Designing a minibinder against 4 protein

The binding site on 4 protein poses a mixed chemical problem. Its strands and loops expose oily side chains close to charged and hydrogen-bonding groups, so a binder has to cover the former without leaving the latter cut off from water and unpaired.

The target sequence, which may be one domain of the protein, is: MYVKKAVNQLILKYNTTCPFLLAKQLHIEIEFVNLGRKMLGFYTKNRRVPIITINESVDYMQQTFICAHELGHHELHPNINTPFLTKNTFYSIDKYEIEAHTFAIELLFANKKIITASDLEVYGIPKQIALLRKYG

The starting design, an 83-residue minibinder, is: MSNDADFPPEEREERRAQGRLTAQIAQNVAGGLTAEEIIREARKEFGPLDPEDIALIRRFRRNAEKAGFDREAYRAAKAAARQ

This is the structural model for those sequences.
Amino acid sequence: MYVKKAVNQLILKYNTTCPFLLAKQLHIEIEFVNLGRKMLGFYTKNRRVPIITINESVDYMQQTFICAHELGHHELHPNINTPFLTKNTFYSIDKYEIEAHTFAIELLFANKKIITASDLEVYGIPKQIALLRKYG
Amino acid sequence: MSNDADFPPEEREERRAQGRLTAQIAQNVAGGLTAEEIIREARKEFGPLDPEDIALIRRFRRNAEKAGFDREAYRAAKAAARQ
């Protein structure tokens, strides 16, 4: 509920669900860089500059999910040392990672009542993460 | 890659520079470099580092160790260096 409210307020204010456009509106720097095979992305704020860094070697749709996840950290966890997003992070029980996953799901699927298997495959999202949206 | 026209040109360049520094640090972490090696490479490219930049480098090394992937990169780099 708290995560969904934050997403809805952001969408209402900026009239978009695109995480890249939202990051631009929020004055977040986006960097695309080769991060190897395991690191997908991360969020940092250094010298007051918020930065989302995304692995350039994954496809655009997965990059979109990564951006939405890290945007969740910007919005929900601005003062916490957040971990690197990796493929193992999808199965994390850490509260802050679960909230960032929930933020990404609520944002990317804001205009869909039912999330299909095809939708998940497009973004490279495990089905377990999509279950975070079941409240309603 | 910010393109925010609300910032003065000097601030936009500083923000881009912070992005480039962060990207280089992350690439070197993914490549298995130690914090001291990362600091050295960053100084070569960006000149003197603030204490906050040093703290960022050390935080990234800790995050990489928690994620476990730096050990694979380190072992691969050691093996390649011994060819």
């Amino acid at each position: 509920m708290y995560v969904k409210k934050a997403v809805n307020q952001l969408i209402l204010k900026y009239n978009t669900t695109c995480p890249f456009l939202l990051a631009k509106q929020l004055h977040i720097e986006i960097e695309f860089v080769n991060l190897g095979r395991k690191m997908l992305g991360f969020y940092t704020k250094n010298r007051r500059v918020p930065i989302i860094t995304i692995n350039e070697s994954v496809d655009y749709m997965q990059q979109t999910f990564i951006c939405a996840h890290e945007l969740g950290h910007h919005e929900l966890h601005p003062n916490i040392n957040t971990p690197f997003l990796t493929k193992n992070t999808f199965y994390s029980i850490d509260k802050y990672e679960i909230e960032a996953h929930t933020f990404a799901i609520e944002l990317l699927f804001a205009n869909k009542k039912i999330i299909t298997a095809s939708d998940l495959e497009v973004y490279g999202i495990p089905k377990q993460i999509a279950l975070l949206r079941k409240y309603g | 890659m910010s393109n925010d026209a609300d910032f003065p040109p000097e601030e936009r360049e500083e923000r881009r520079a912070q992005g480039r520094l962060t990207a280089q640090i992350a690439q070197n972490v993914a490549g298995g470099l130690t914090a001291e090696e990362i600091i050295r490479e960053a100084r070569k490219e960006f000149g003197p580092l603030d204490p906050e930049d040093i703290a960022l480098i050390r935080r990234f090394r800790r995050n990489a160790e928690k994620a476990g992937f730096d050990r694979e990169a380190y072992r691969a780099a050691k093996a390649a260096a011994r060819q």

All structures here are computed, and each verdict on binding is a prediction drawn from a modeled interface, not a measurement. Each trial makes one swap in the baseline, meaning the best design so far.

Would D50L hurt how this binder sticks to the target? No, it is actually predicted to help. The binder's loop residue Asp50 forms a salt bridge with target Arg47, and leucine keeps the contact without the charge pairing. Binder Asp53 also pairs with that arginine, so the acid at position 50 may cost more to pull out of water than it repays. D50L joins the baseline.

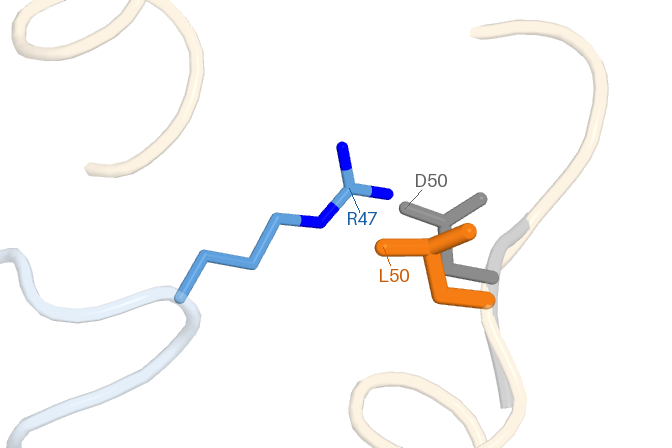
D50L beside target Arg47, with the old side chain gray, the new one orange and the target's residues blue. In every panel, a dashed line is a polar contact in that particular model; the text counts only contacts that most of the models share.

Is F7N likely to strengthen binding? No, it is expected to weaken it. The binder's loop residue Phe7 rests against target His27, whereas asparagine finds no lasting partner. Binder Met1 and Ser2 also lose contacts, suggesting that the ring helps hold the start of the chain in place.

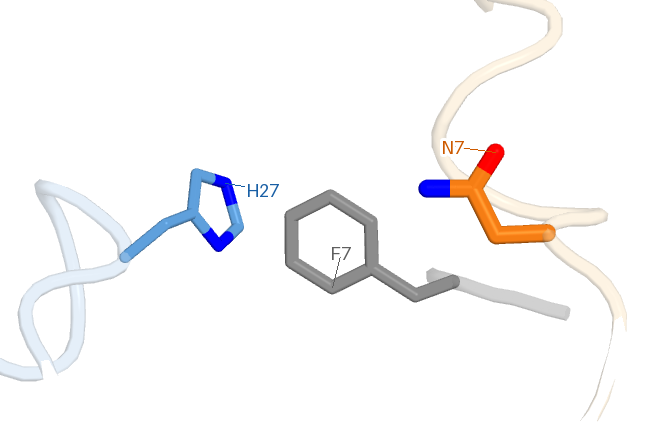
F7N beside target His27.

Does M1V leave binding unchanged? Yes, predicted binding is about the same. At the binder's tip, Met1 makes a backbone hydrogen bond with target Ile30 and lies against Ile30 and Phe32. Valine only grazes target Lys24, so those contacts appear dispensable. The baseline keeps methionine.

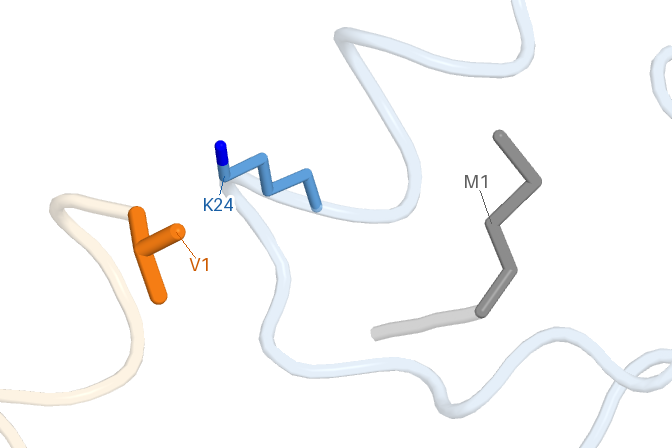
M1V near target Lys24, with the old binder laid onto the new pose.

Would T22Y loosen the binder's hold? Yes, it is predicted to hurt. Thr22, in the binder's first helix, touches target Phe42, while tyrosine reaches Asn46 and Ile51 instead. Binder Asp53 and Leu56 lose their contacts with target Asn46, so the bulky ring probably displaces useful neighbors, despite a new backbone hydrogen bond from binder Glu52.

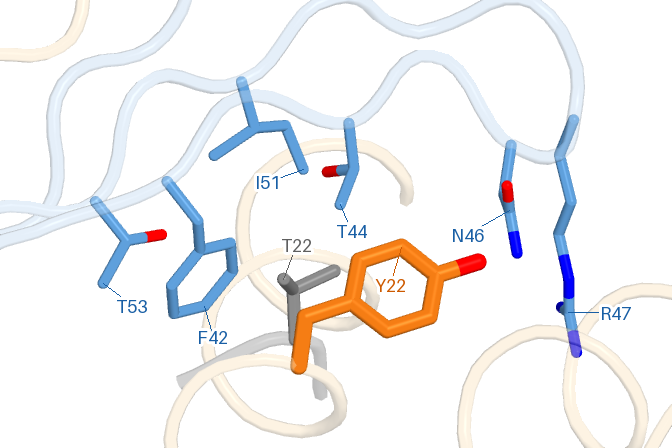
T22Y among target Phe42, Asn46, Ile51 and their neighbors.

Is R15F likely to tighten binding? No, the prediction is weaker binding. Arg15, in the binder's first helix, forms a salt bridge with target Glu29, hydrogen-bonds to the His27 backbone and leans on Val49. Phenylalanine can supply neither polar interaction, which may be why this variant cannot be placed reliably on the target.

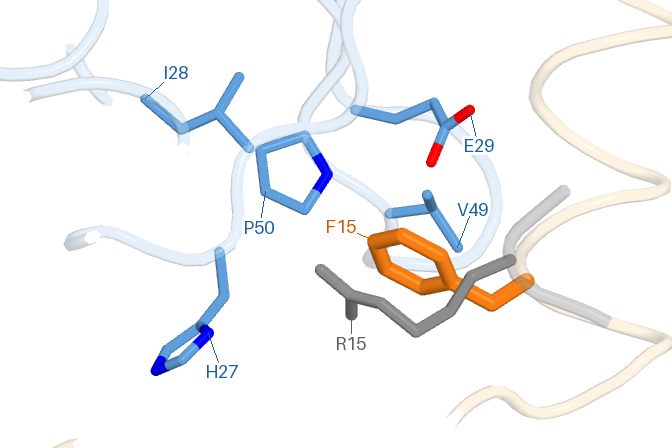
R15F with target His27, Glu29, Val49 and their neighbors.

Does L56E leave binding as it is? No, computed binding goes down. Leu56, in the binder's third helix, sits against target Asn46, as does glutamate. Elsewhere, Asn63 of the binder gains a hydrogen bond while its tip loses contacts. These shifts offer no clear explanation, though partly burying an unpaired charge could be costly.

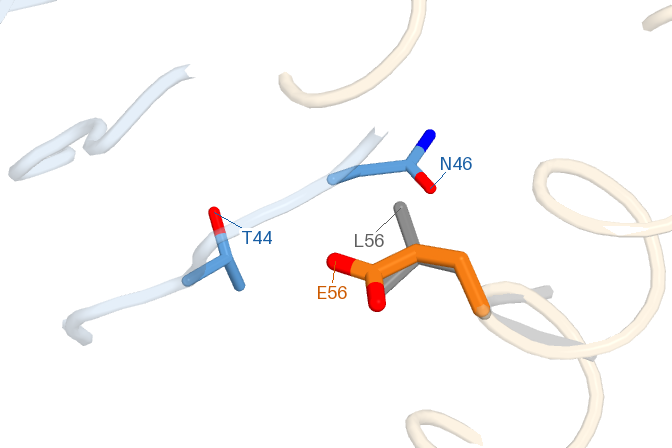
L56E beside target Thr44 and Asn46.

Would M1L hurt binding? No, it is predicted to have no real effect. Like valine, leucine gives up the hold on target Ile30 and Phe32 and merely brushes Lys24. Binder Gln27 and Asn63 gain hydrogen bonds as some packing along the first helix disappears. The swap is not kept.

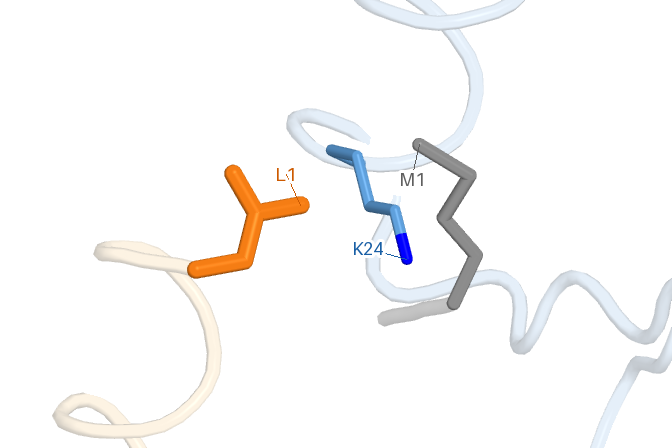
M1L near target Lys24, with the old binder laid onto the new pose.

Is L50Q likely to strengthen binding? No, it is expected to be neutral. Glutamine lies along target Arg47 as leucine does. Since a polar, uncharged side chain serves equally well in this binder loop, the earlier gain probably owes more to removing aspartate than to adding oily surface. Leu50 stays.

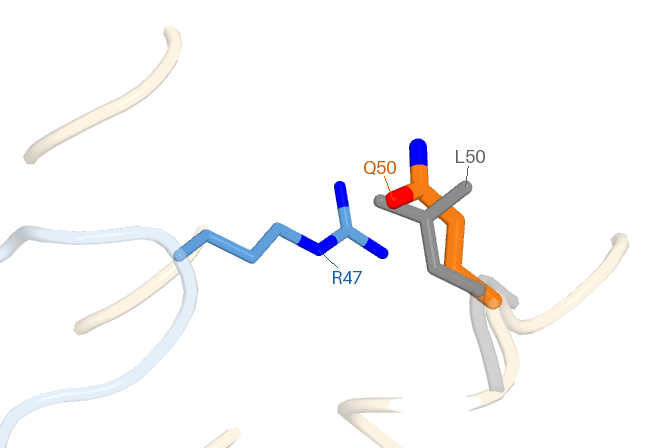
L50Q beside target Arg47.

Does E52R leave binding unchanged? No, predicted binding falls. Glu52, in the binder's third helix, touches target Arg47 and hydrogen-bonds to its backbone. Arginine keeps the touch but loses the bond and brings two positive charges together, a plausible source of repulsion.

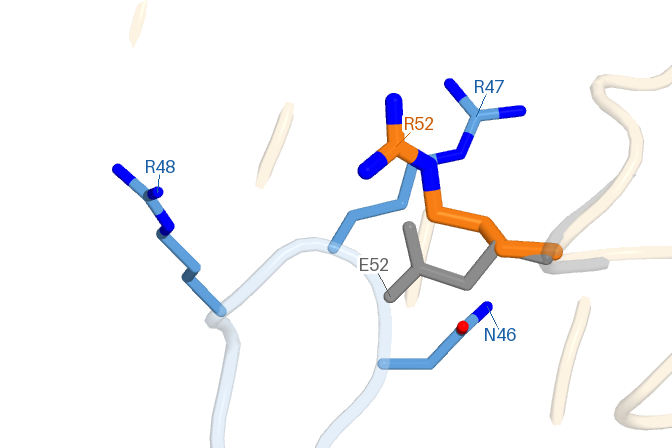
E52R with target Asn46, Arg47 and Arg48.

Would R15A weaken the binder's grip? Yes, it is predicted to. Alanine is too short to reproduce the arginine's contacts with target His27, Glu29 and Val49, and no trustworthy bound arrangement emerges. With both a large and a small nonpolar replacement faring worse, the arginine's charge and hydrogen bonding seem to be what matter.

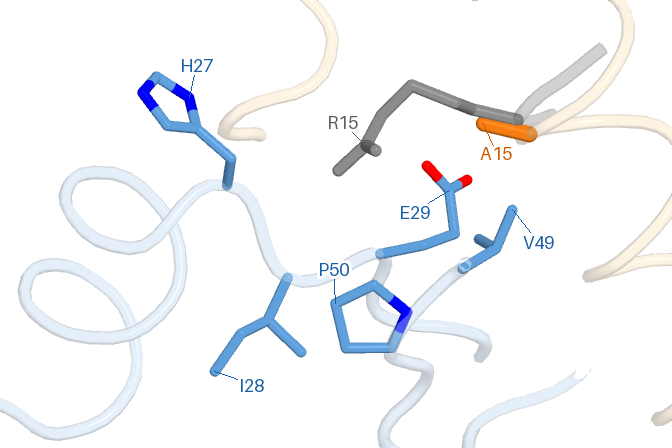
R15A with target His27, Glu29, Val49 and their neighbors.

Is F7L likely to improve binding? No, modeled binding weakens. Leucine fails to keep the binder's loop on target His27, and Met1 and Ser2 of the binder lose contacts, as they do with asparagine. Oiliness alone seems insufficient, perhaps because a flat aromatic ring fits better against histidine.

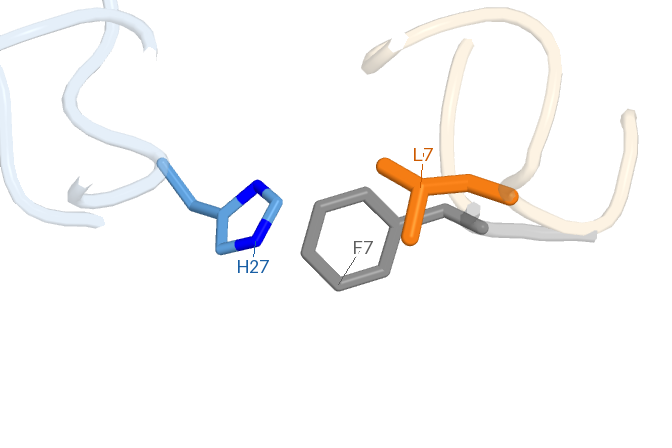
F7L beside target His27.

Does D53T leave binding where it is? Yes, the prediction hardly moves. In the binder's third helix, threonine preserves the hydrogen bond from Asp53 to target Asn46 but drops the salt bridge with Arg47. Binder Thr22 gains a hydrogen bond to that same asparagine, so either this compensates or the bridge contributes little. The baseline retains Asp53.

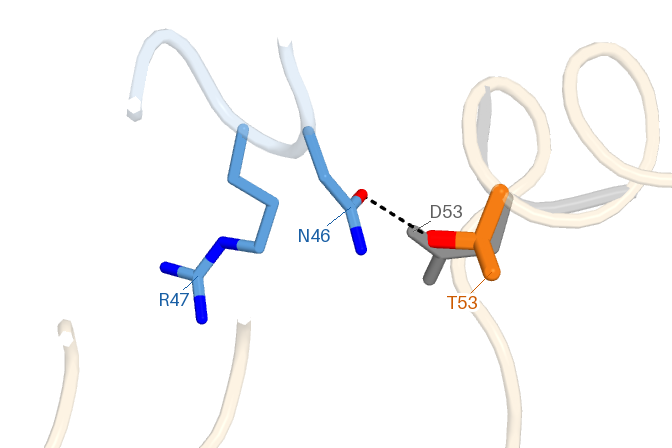
D53T beside target Asn46 and Arg47.

Would A30L hurt how the binder sticks? No, it is predicted to help a great deal. Ala30, in the binder's first helix, touches only target Leu35, while leucine also reaches Met39. The longer side chain probably fills an oily space that alanine leaves open, shielding it from water. Binder Gln27 and Asn63 also gain hydrogen bonds to the target's backbone, although binder Val29 leaves target Phe84. A30L is carried forward alongside D50L.

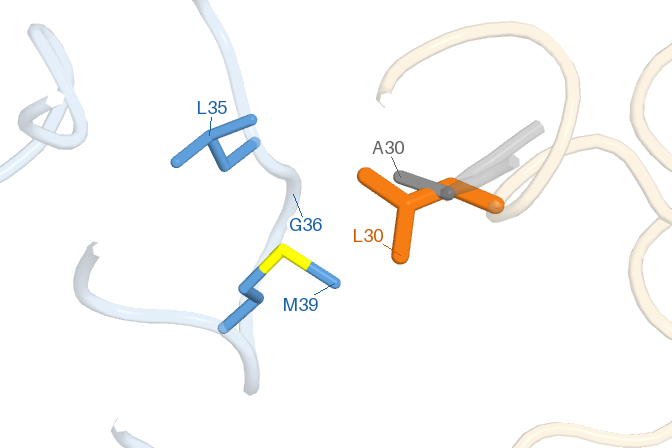
A30L with target Leu35, Gly36 and Met39.

Is E52K likely to strengthen binding? No, it is expected to weaken it severely. Binder Glu52 holds target Arg47 through packing and a bond to its backbone, but with lysine the complex cannot be modeled with confidence. As with E52R, a positive charge facing the target's arginine is the likely trouble.

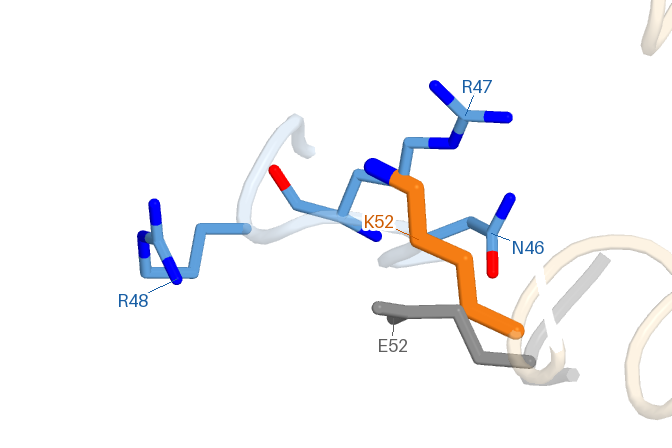
E52K near target Asn46, Arg47 and Arg48, with the variant laid onto the earlier design's pose.

Does F60I leave binding unchanged? No, predicted binding goes up. Phe60, in the binder's third helix, meets target Phe42, Thr44 and Phe84, and isoleucine keeps both aromatic partners. Binder Leu56 now reaches target Thr44 and binder Ala64 meets target Phe84, though binder Arg59 loses its hydrogen bond to target Asn81. The smaller side chain may let the helix settle more snugly. F60I enters the baseline.

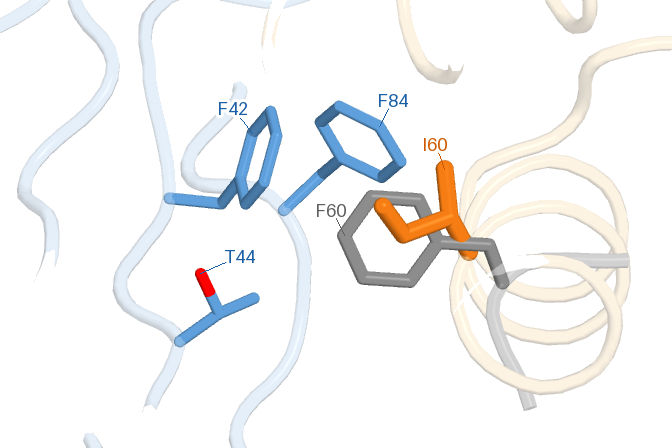
F60I among target Phe42, Thr44 and Phe84.

Would M1T hurt binding? No, little effect is predicted. In this baseline Met1 has no stable contact with the target, and neither does threonine, which fits the tolerance already seen at the binder's tip. Methionine stays.

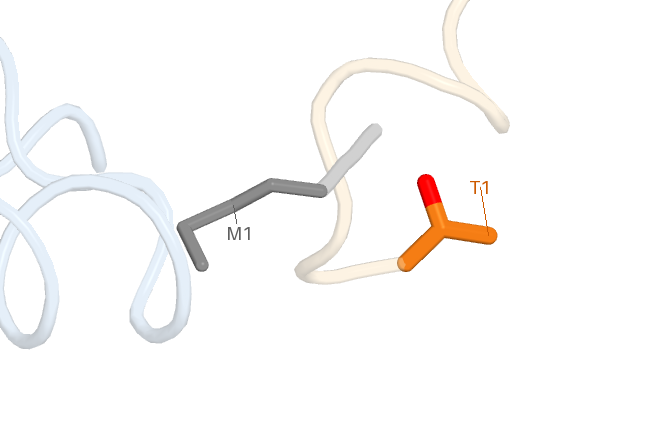
M1T, with the old binder laid onto the new pose and no target residue close enough to draw.

Is A26Q likely to tighten binding? No, a large loss is predicted. Ala26, in the binder's first helix, sits against target Phe42. The glutamine variant has no dependable placement, so its contacts are unknown, but a long polar side chain probably suits this close, oily spot poorly.

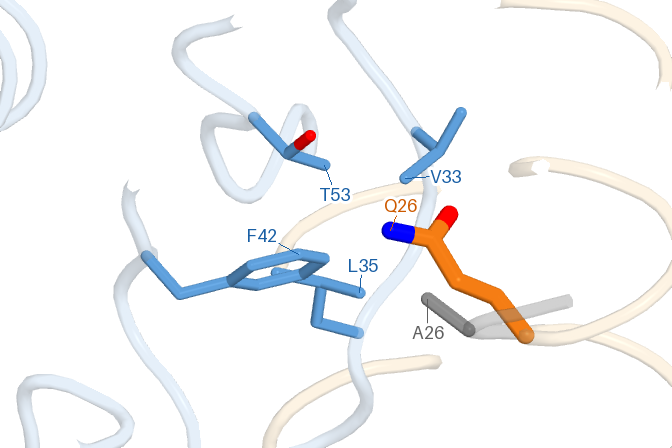
A26Q near target Val33, Leu35, Phe42 and Thr53, with the variant laid onto the earlier design's pose.

Does A26V leave binding as it is? Yes, computed binding is much the same. Valine keeps target Phe42 and adds Leu35 and Phe84, while binder Ile60 loses its own contact with that last residue. A compact nonpolar side chain seems to fit, but may simply redistribute the packing. The baseline keeps Ala26.

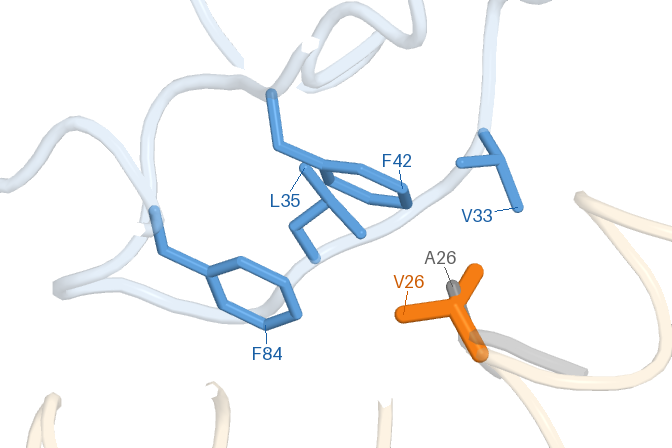
A26V among target Val33, Leu35, Phe42 and Phe84.

Would R16F loosen the binder's hold? No, it is expected to make no real difference. Arg16, in the binder's first helix, only skims target Glu29 and Glu31, and phenylalanine skims Glu31 alone. Unlike its neighbor Arg15, this position appears peripheral. The swap is not kept.

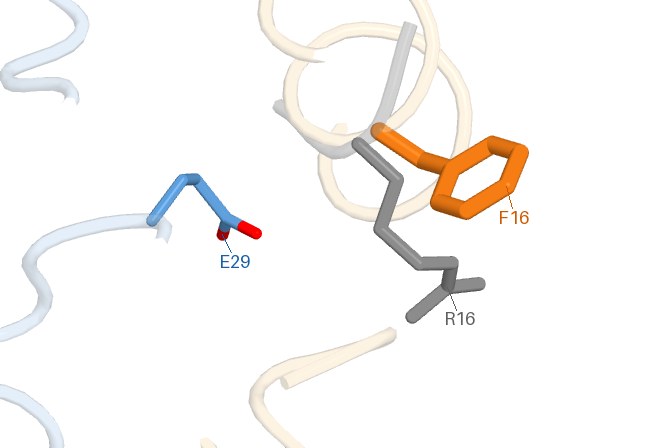
R16F near target Glu29.

The best design overall combines D50L, A30L and F60I. It is predicted to bind far better than the start, and its interface is modeled with confidence.

Its sequence is: MSNDADFPPEEREERRAQGRLTAQIAQNVLGGLTAEEIIREARKEFGPLLPEDIALIRRIRRNAEKAGFDREAYRAAKAAARQ

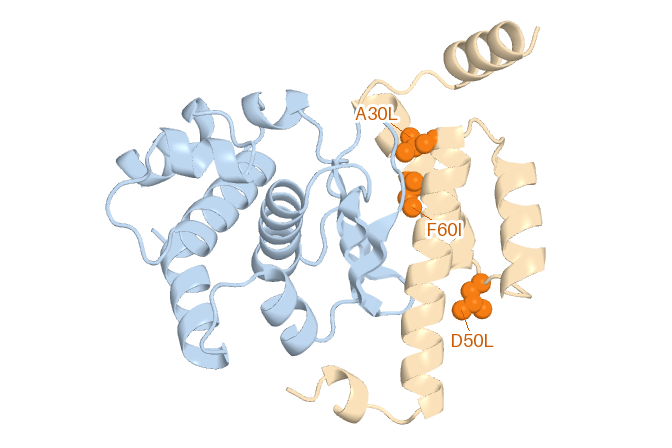
The final complex, with the target pale blue, the binder pale orange and the side chains that differ from the start as orange spheres.

What does this target want from a binder? The predictions favor nonpolar side chains sized to its oily surface: leucine at binder position 30 against target Leu35 and Met39, isoleucine at 60 against target Phe42 and Phe84, and alanine or valine at 26 over target Phe42. Nearby, they prefer the binder's compact Thr22 to tyrosine and its Leu56 to glutamate.

Around that patch, they favor binder Arg15 paired with target Glu29, an aromatic Phe7 against target His27, and an acidic Glu52 beside target Arg47. Binder position 50 does better uncharged, and 53 accepts aspartate or threonine, both hydrogen-bonding to target Asn46. Positions 1 and 16 tolerate the swaps tried. The predictions argue against removing the binder's Arg15 or Phe7, and most strongly against a long polar side chain at 26 or a positive charge at 52.